# Side-chain swaps in a minibinder against nuclear transport factor 2

Target, nuclear transport factor 2 from a ray-finned fish: MAEKPIWEQIGSGFVQHYYHQFDTDRVKLADLYTDASCLTWEGEGFQGKNAIMTKLNSLPFQTIQHSITAQDHHPTPDNCVMSMVMGQLKADQDQVMGFQQVFLLKNLDNKWVCTNDMFRLALHNFGA

Starting design, an 84-residue minibinder: NEPMPKTPKELLDQLAEKLGGDPEKIEAVRKLILYVFGLTEEEFEAGDSSGLSEQDRQTLRQMFVFMQEDPDYLVRLYRKFIGQ

Predicted structure:
């Protein structure tokens, strides 16, 4: 019986931890980014851990829950892991909304961190 | 029975009524509509429904449903995730 590929184990573990941390104590997400990391959030770019965390901590909801409906993970030629997530979120008492998010994961000092992060709500399908 | 809006501008007109004419809420949903439909100010004001793609019409239907359920939801969506 073939075991799951290592990049699927790494990616799924990171994704599970990321959203758990996002939903319970968002300030601690800082440990998952570096000074070289970049985030694109609904098309707006943020460069470096400090800018990323300032954006994430500025989001004005008090509670949020993420639910993952699908995820895919690939190795890269330079030993990173690319993870694509499709899911749903509920902020405060608002209606459930779909989202997509892509992470690029790199091992630095025996820790998997996110170097690239792209997030969009699934409000409608951009492009044809 | 509110009619289905044919353009993003008609959607905003219906939202403005449901939001009680509140100018700050209307501006928030106006920005959301521009963002979601990828429109410039000029394209939005032109109000040309003949150029809407099927994707655009599906987006209108979805936003119409959100408006009918809770018109303030679109304001909160913009403020929480997209705007300042």
């Amino acid at each position: 019986m073939a075991e799951k590929p290592i990049w699927e184990q790494i990616g799924s573990g990171f994704v599970q931890h990321y959203y758990h941390q996002f939903d319970t104590d968002r300030v601690k997400l800082a440990d998952l980014y570096t000074d070289a990391s970049c985030l694109t959030w609904e098309g707006e770019g943020f460069q470096g851990k400090n800018a990323i965390m300032t954006k994430l901590n500025s989001l004005p909801f008090q509670t949020i829950q993420h639910s993952i409906t699908a995820q895919d993970h690939h190795p890269t030629p330079d030993n990173c892991v690319m993870s694509m997530v499709m899911g749903q979120l509920k902020a405060d008492q608002d209606q459930v909304m779909g989202f997509q998010q892509v992470f690029l994961l790199k091992n630095l000092d025996n820790k998997w961190v996110c170097t690239n992060d792209m997030f969009r709500l699934a409000l409608h399908n951009f492009g044809a | 029975n509110e009619p289905m809006p044919k353009t993003p501008k008609e959607l905003l007109d219906q939202l403005a009524e449901k939001l009680g004419g509140d100018p700050e809420k209307i501006e928030a949903v106006r920005k959301l509509i521009l963002y979601v439909f990828g429109l410039t100010e000029e394209e939005f004001e032109a109000g040309d429904s003949s150029g809407l793609s099927e994707q655009d019409r599906q987006t209108l239907r979805q936003m119409f449903v959100f408006m009918q359920e809770d018109p303030d939801y679109l304001v909160r969506l913009y403020r929480k995730f997209i705007g300042q």

The site combined a nonpolar patch, including target W41, F61, I64, L89, A91, M97 and L121, with loops carrying the acidic E42, D92 and D94 and with the target's C-terminal tail. Binder helix 5 lay across the patch, helix 2 met target E42, L123 and H124, and helix 4 touched target M97 and N125. All structures and binding effects described here were predicted by computation, and none was measured.

## Y73S and K80R

Swapping Y73S and K80R into helix 5 left computed binding about level. Binder Y73 had rested against target D94, Q95 and M97, whereas serine only grazed Q95. Arginine kept the lysine's salt bridges to target D92 and D94 and added a hydrogen bond to the P60 backbone. Small gains also appeared elsewhere, so gains and losses may have cancelled. Neither swap was kept.

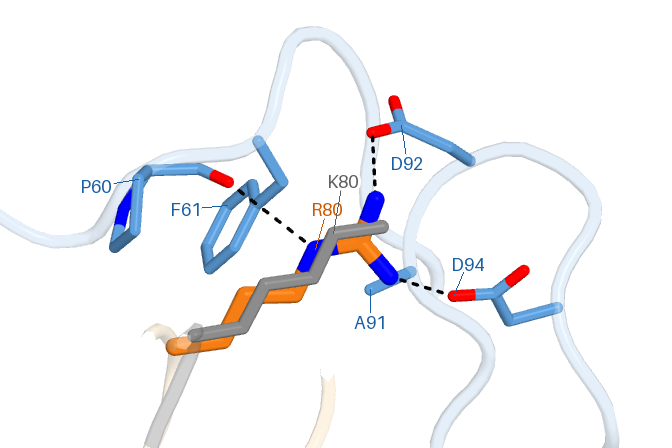
K80R beside target P60, F61, A91, D92 and D94, with the old side chain gray, the new one orange and target residues blue. Here and below, any dashes link polar atoms that lie close in one sampled model; the text counts only contacts that most of the models share.

## Y73W and F81Y

With Y73W and F81Y, computed binding went down, and the binder could not be placed reliably. Binder F81 had sat among target W41, F61, I64, L89, A91 and L121, where a tyrosine hydroxyl might struggle to find a partner. Tryptophan also added bulk at position 73, so either swap could have been responsible. Both were dropped.

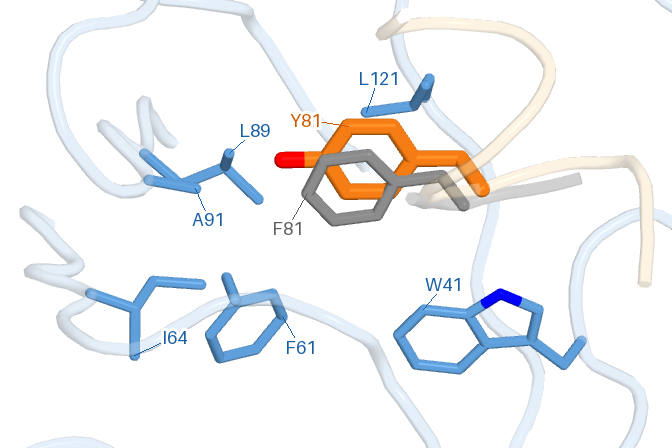
F81Y among target W41, F61, I64, L89, A91 and L121.

## L77M and F81Y

Computed binding went down sharply for L77M with F81Y, and the modelled complex was uncertain. Binder L77 had lain against target M97, L121 and L123. Methionine is also nonpolar, but longer and more flexible, and may have fitted less well. Its effect could not be separated from that of the tyrosine, and the starting design stayed ahead.

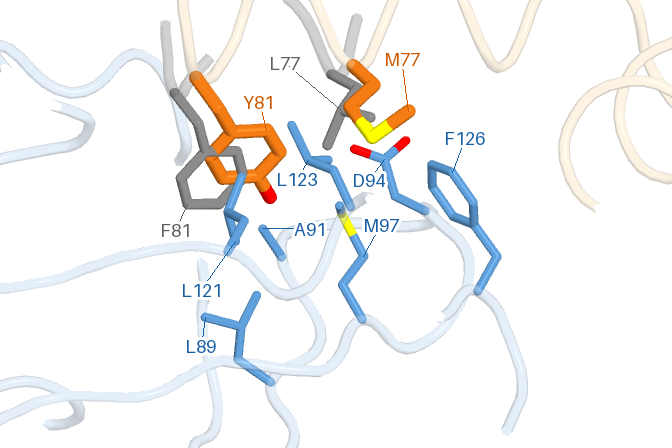
F81Y and L77M near target L89, A91, D94, M97, L121, L123 and F126.

## L77F

The single swap L77F sent computed binding far down, leaving no dependable pose. Phenylalanine preserved the greasy character suited to target M97, L121 and L123, so shape was the likelier problem: a broad, rigid ring may not fit where the branched leucine did. Leucine was retained.

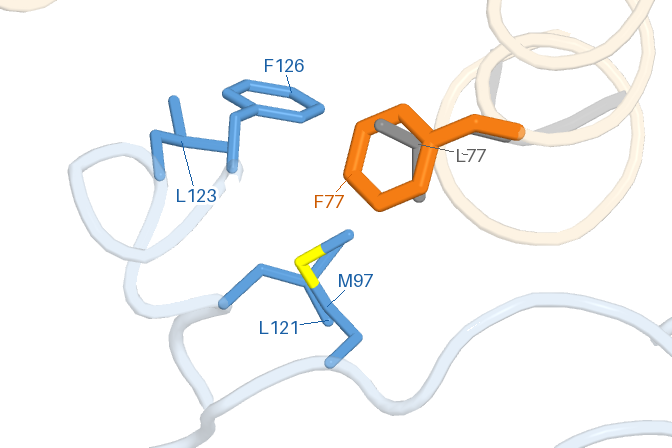
L77F against target M97, L121, L123 and F126.

## V36L and K80A

When V36L was combined with K80A, computed binding went down steeply, and the binder's position became uncertain. On helix 2, V36 had touched target L123 and H124, and leucine demanded more room there. Alanine could neither pair with target D92 and D94 nor cover P60 and F61 as K80 had. That loss was a plausible cause, though untested alone, and the pair was discarded.

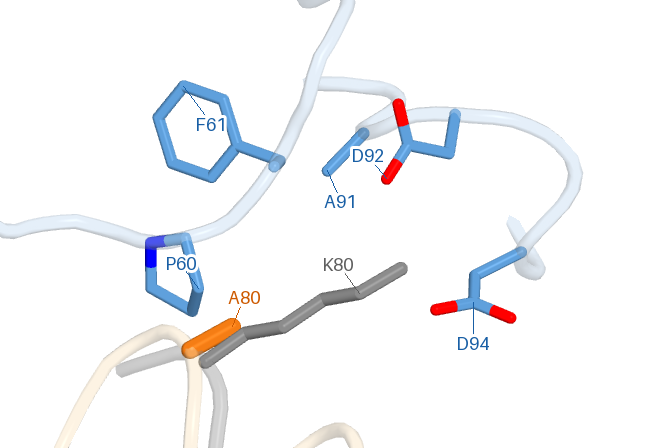
K80A near target P60, F61, A91, D92 and D94.

## I82R

I82R brought computed binding down by a large margin. Binder I82, on helix 5, had leaned on target E42, which might seem a natural partner for arginine, but no trustworthy pose emerged. The position may need a compact nonpolar side chain more than a complementary charge. Isoleucine stayed.

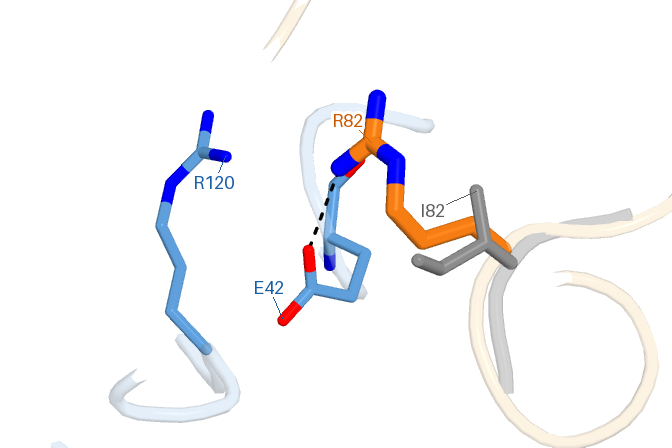
I82R near target E42 and R120.

## L77F and I82K

Together, L77F and I82K also drove computed binding far down and gave no reliable complex. They replaced the binder's aliphatic contacts with target M97, L121, L123 and E42 by a ring and a positive charge. Since L77F alone had been very damaging, this design said little about lysine at 82, and it was set aside.

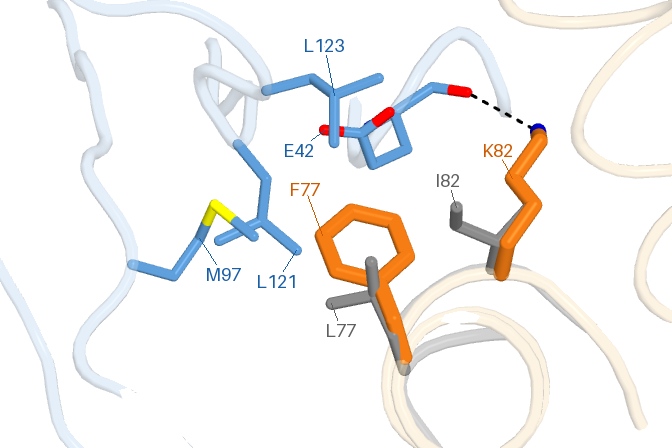
L77F and I82K with target E42, M97, L121 and L123.

## V36R and Q55R

Computed binding went down with V36R and Q55R. Binder V36 had met target L123 and H124, while Q55 on helix 4 had touched target N125. None of these partners is acidic, so the long, charged arginines may have found little to pair with. The pose was too uncertain to tell, and the starting design remained the best so far.

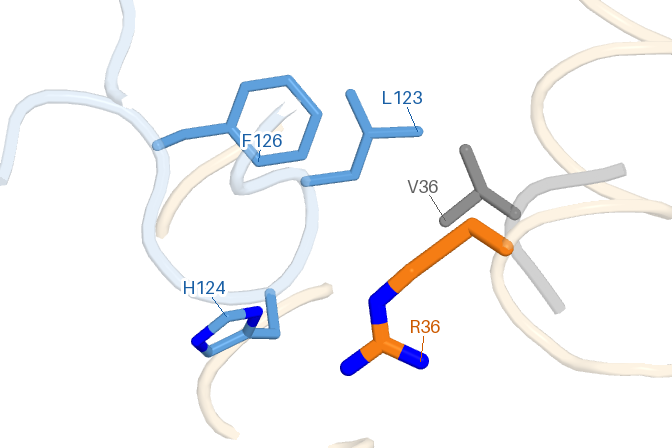
V36R near target L123, H124 and F126.

## Y35K and Y73F

Computed binding went up with Y35K and Y73F. On helix 2, Y35 had hydrogen-bonded to target E42 and R120. Lysine instead formed a salt bridge with E42 and lay against target L123, although its charge came close to the positive R120. Binder F73 kept the tyrosine's contacts with target D94, Q95 and M97. On helix 4, M63 now reached target F126 and F66 reached target Q95.

The salt bridge may have helped, but the gain belonged to the pair. Both swaps were carried forward in the new best design so far.

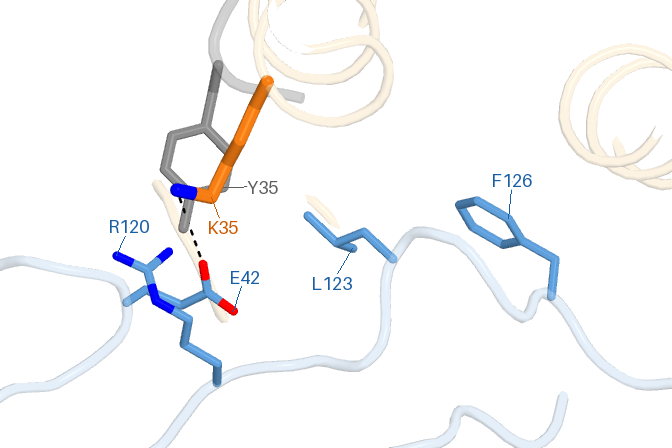
Y35K with target E42, R120, L123 and F126.

## R76L

On that background, R76L made computed binding go down heavily, with no credible placement of the binder. R76 on helix 5 had formed a salt bridge with target D94, which leucine cannot do. This version of the interface may have depended on that pairing, and the swap was not adopted here.

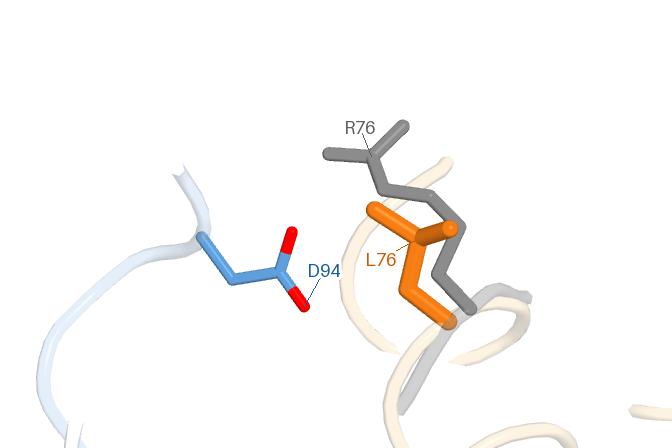
R76L beside target D94.

## L74K

A large drop in computed binding followed L74K, and the pose was unresolved. Binder L74 had only brushed target F126, too light a contact to explain the result. Lysine may have disturbed the packing of helix 5 or brought a charge into nonpolar surroundings. Leucine was kept.

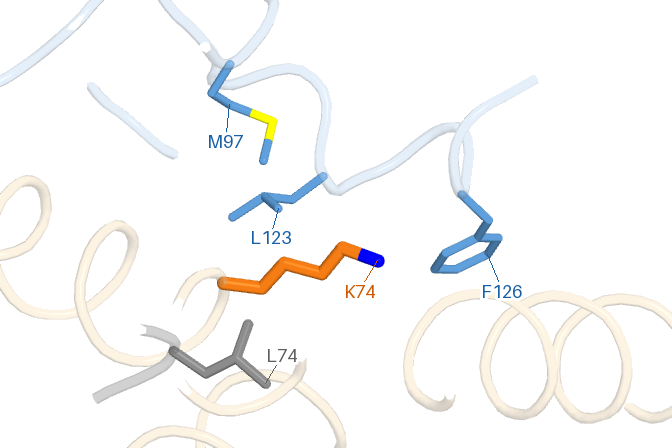
L74K near target M97, L123 and F126.

## R79D and G83Y

The pair R79D and G83Y took computed binding down. At binder position 79, both arginine and aspartate merely skimmed target P60. G83, in the loop after helix 5, had grazed target K55, and tyrosine found no stable partner. Elsewhere, binder M63 lost target F126 and binder I82 lost target E42, suggesting an indirect effect on how the binder sat. Neither swap was retained.

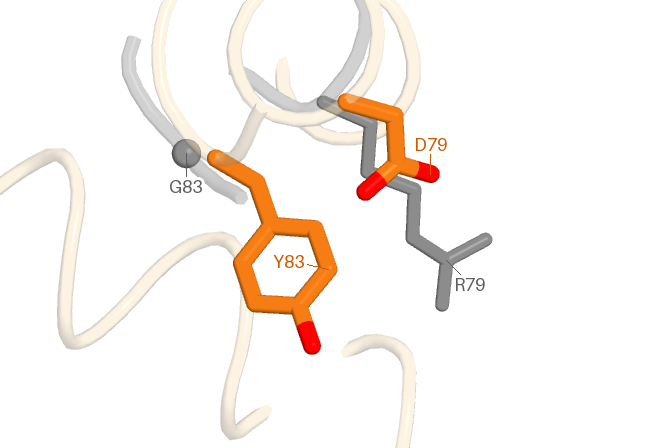
R79D and G83Y, with no target residue near enough to be drawn.

## F66Q

With F66Q alone, computed binding went up. The phenylalanine on helix 4 had rested against target Q95 and F126. Glutamine gave up that packing and hydrogen-bonded to Q95, suggesting that this spot suited a polar partner better than a ring. The design became the best so far, carrying K35, Q66 and F73.

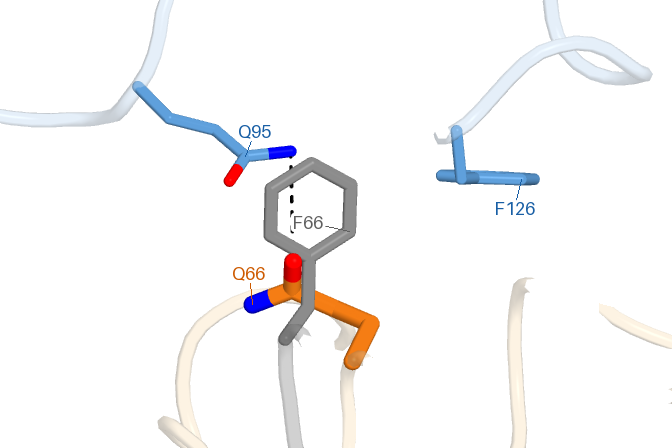
F66Q beside target Q95 and F126.

## M63Q and F81M

M63Q with F81M pulled computed binding down a long way. Binder Q63 still touched target F126. M81 kept the backbone hydrogen bond to target W41 and the contacts with F61, L89 and L121, but no longer reached I64 or A91. Binder L77 also lost target L121, and binder K80 lost target F61. Methionine probably filled the pocket less well than the ring, though the polar swap at 63 may have contributed. Both were rejected.

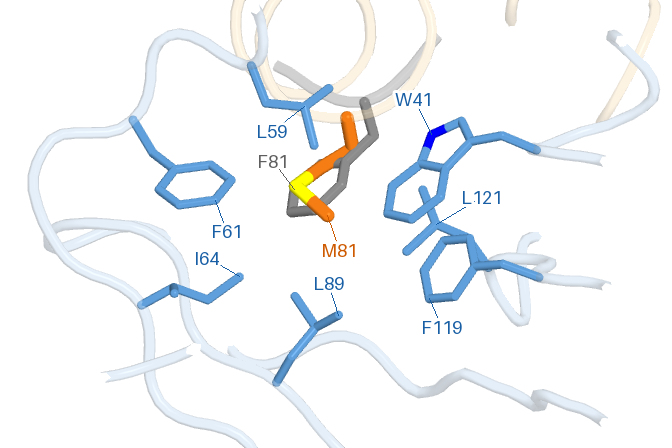
F81M among target W41, L59, F61, I64, L89, F119 and L121.

## Q62K and F73Y

Computed binding hardly moved with Q62K and F73Y. On helix 4, lysine stayed against target F126 but lost the glutamine's hydrogen bond to its backbone. Tyrosine at binder position 73 kept target D94 and Q95 and traded M97 for F126. Contacts seemed to be redistributed with little net effect, and the best design so far was unchanged.

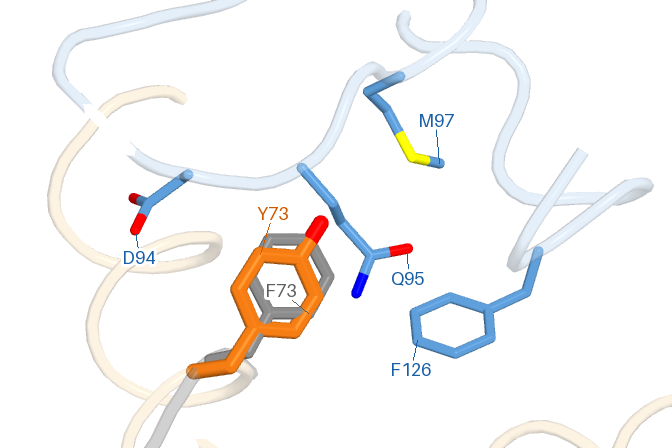
F73Y with target D94, Q95, M97 and F126.

## Q66R and R76L

Computed binding went up greatly with Q66R and R76L. Where binder Q66 had bonded only to target Q95, arginine hydrogen-bonded to Q95 and to the backbones of target V96, F126 and G127, while lying against F126. Its long side chain and multiple donors thus bridged a target loop and the tail. Binder Q62 gained a bond to the G127 backbone, and binder I82 reached target L121. L76 still touched target D94, without the salt bridge.

R76L had been very costly alone in an earlier background, so the R66 network was the likelier source of the gain and may have made that salt bridge dispensable. Q66R was never tested alone, however. Both swaps entered the best design so far.

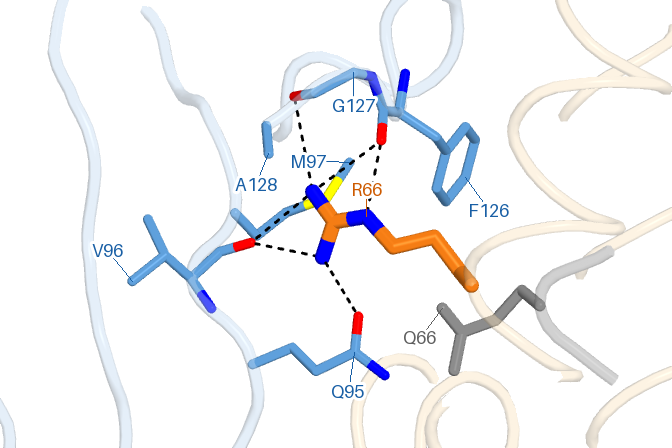
Q66R with target Q95, V96, M97, F126, G127 and A128.

## T59S and F81Q

Introducing T59S and F81Q sent computed binding steeply down and left the complex poorly defined. Serine removed a methyl group from binder T59, which had touched target F126. Glutamine put a polar amide where F81 had filled the nonpolar pocket, probably the greater disturbance, although the two were not separated. The pair was dropped.

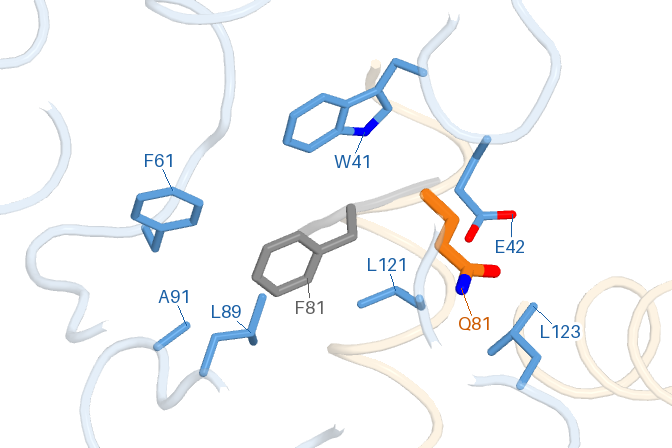
F81Q, laid onto the earlier design's pose, with target W41, E42, F61, L89, A91, L121 and L123.

## F73W

Under F73W, computed binding went down. Tryptophan kept the contacts with target Q95, M97 and F126 and even added a hydrogen bond to the Q95 backbone. However, binder L74 and L77 both lost target F126, and binder Q62 lost its bond to target G127. The larger ring may have nudged the tail away from its other partners. Phenylalanine stayed.

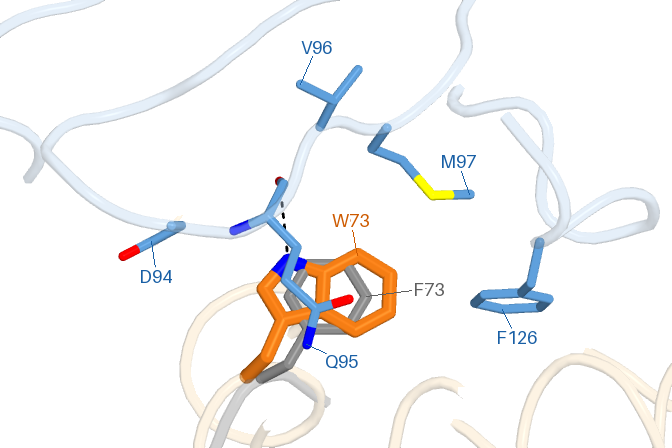
F73W with target D94, Q95, V96, M97 and F126.

## M63S

For M63S, computed binding went far down, and no convincing pose was found. Binder M63 had been among the side chains surrounding target F126. Short, polar serine probably could not cover that ring, and the swap was not kept.

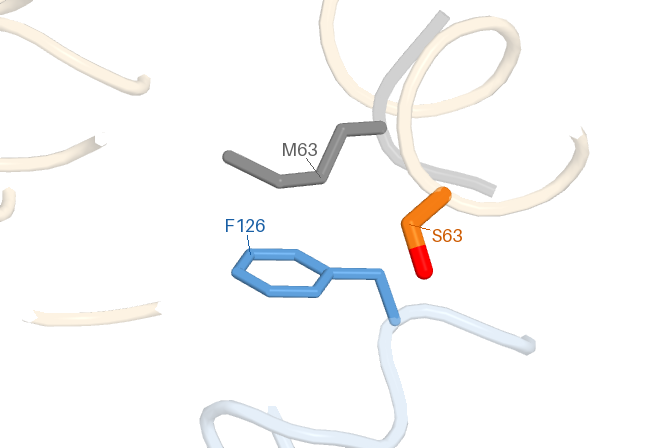
M63S, laid onto the earlier design's pose, beside target F126.

## The final design and what the target favors

The best design overall came from Q66R and R76L. It differed from the start by Y35K, F66R, Y73F and R76L, and its predicted binding was far stronger, with a confidently modelled interface.

Final design: NEPMPKTPKELLDQLAEKLGGDPEKIEAVRKLILKVFGLTEEEFEAGDSSGLSEQDRQTLRQMFVRMQEDPDFLVLLYRKFIGQ

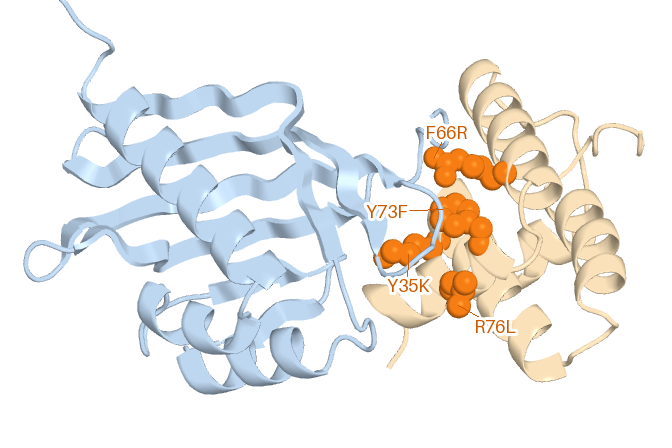
The whole final complex, with the target pale blue, the binder pale orange and side chains that differ from the start as orange spheres.

The predictions favored two nonpolar centers. In one, binder F81 filled the pocket of target F61, I64, L89, A91 and L121, flanked by L77 and I82. In the other, binder V36, T59, Q62, M63, F73, L74 and L77 gathered around target F126, with methionine at 63 and leucine at 74 preferred to the polar replacements tried.

Around these centers, the predictions favored a hydrogen-bond donor at binder position 66, with arginine reaching both the target's Q95 loop and its tail backbone in the best design. Positive side chains faced the target's acids, K35 at E42 and K80 at D92 and D94, although neither was tested alone.

The predictions argued against extra bulk, namely phenylalanine at binder position 77 or tryptophan at 73, and against lysine at 74 or arginine at 82. Every design that replaced F81 also fared worse, though each carried a second swap. Removing the salt bridge from binder 76 to target D94 was favorable only in the design that also supplied R66.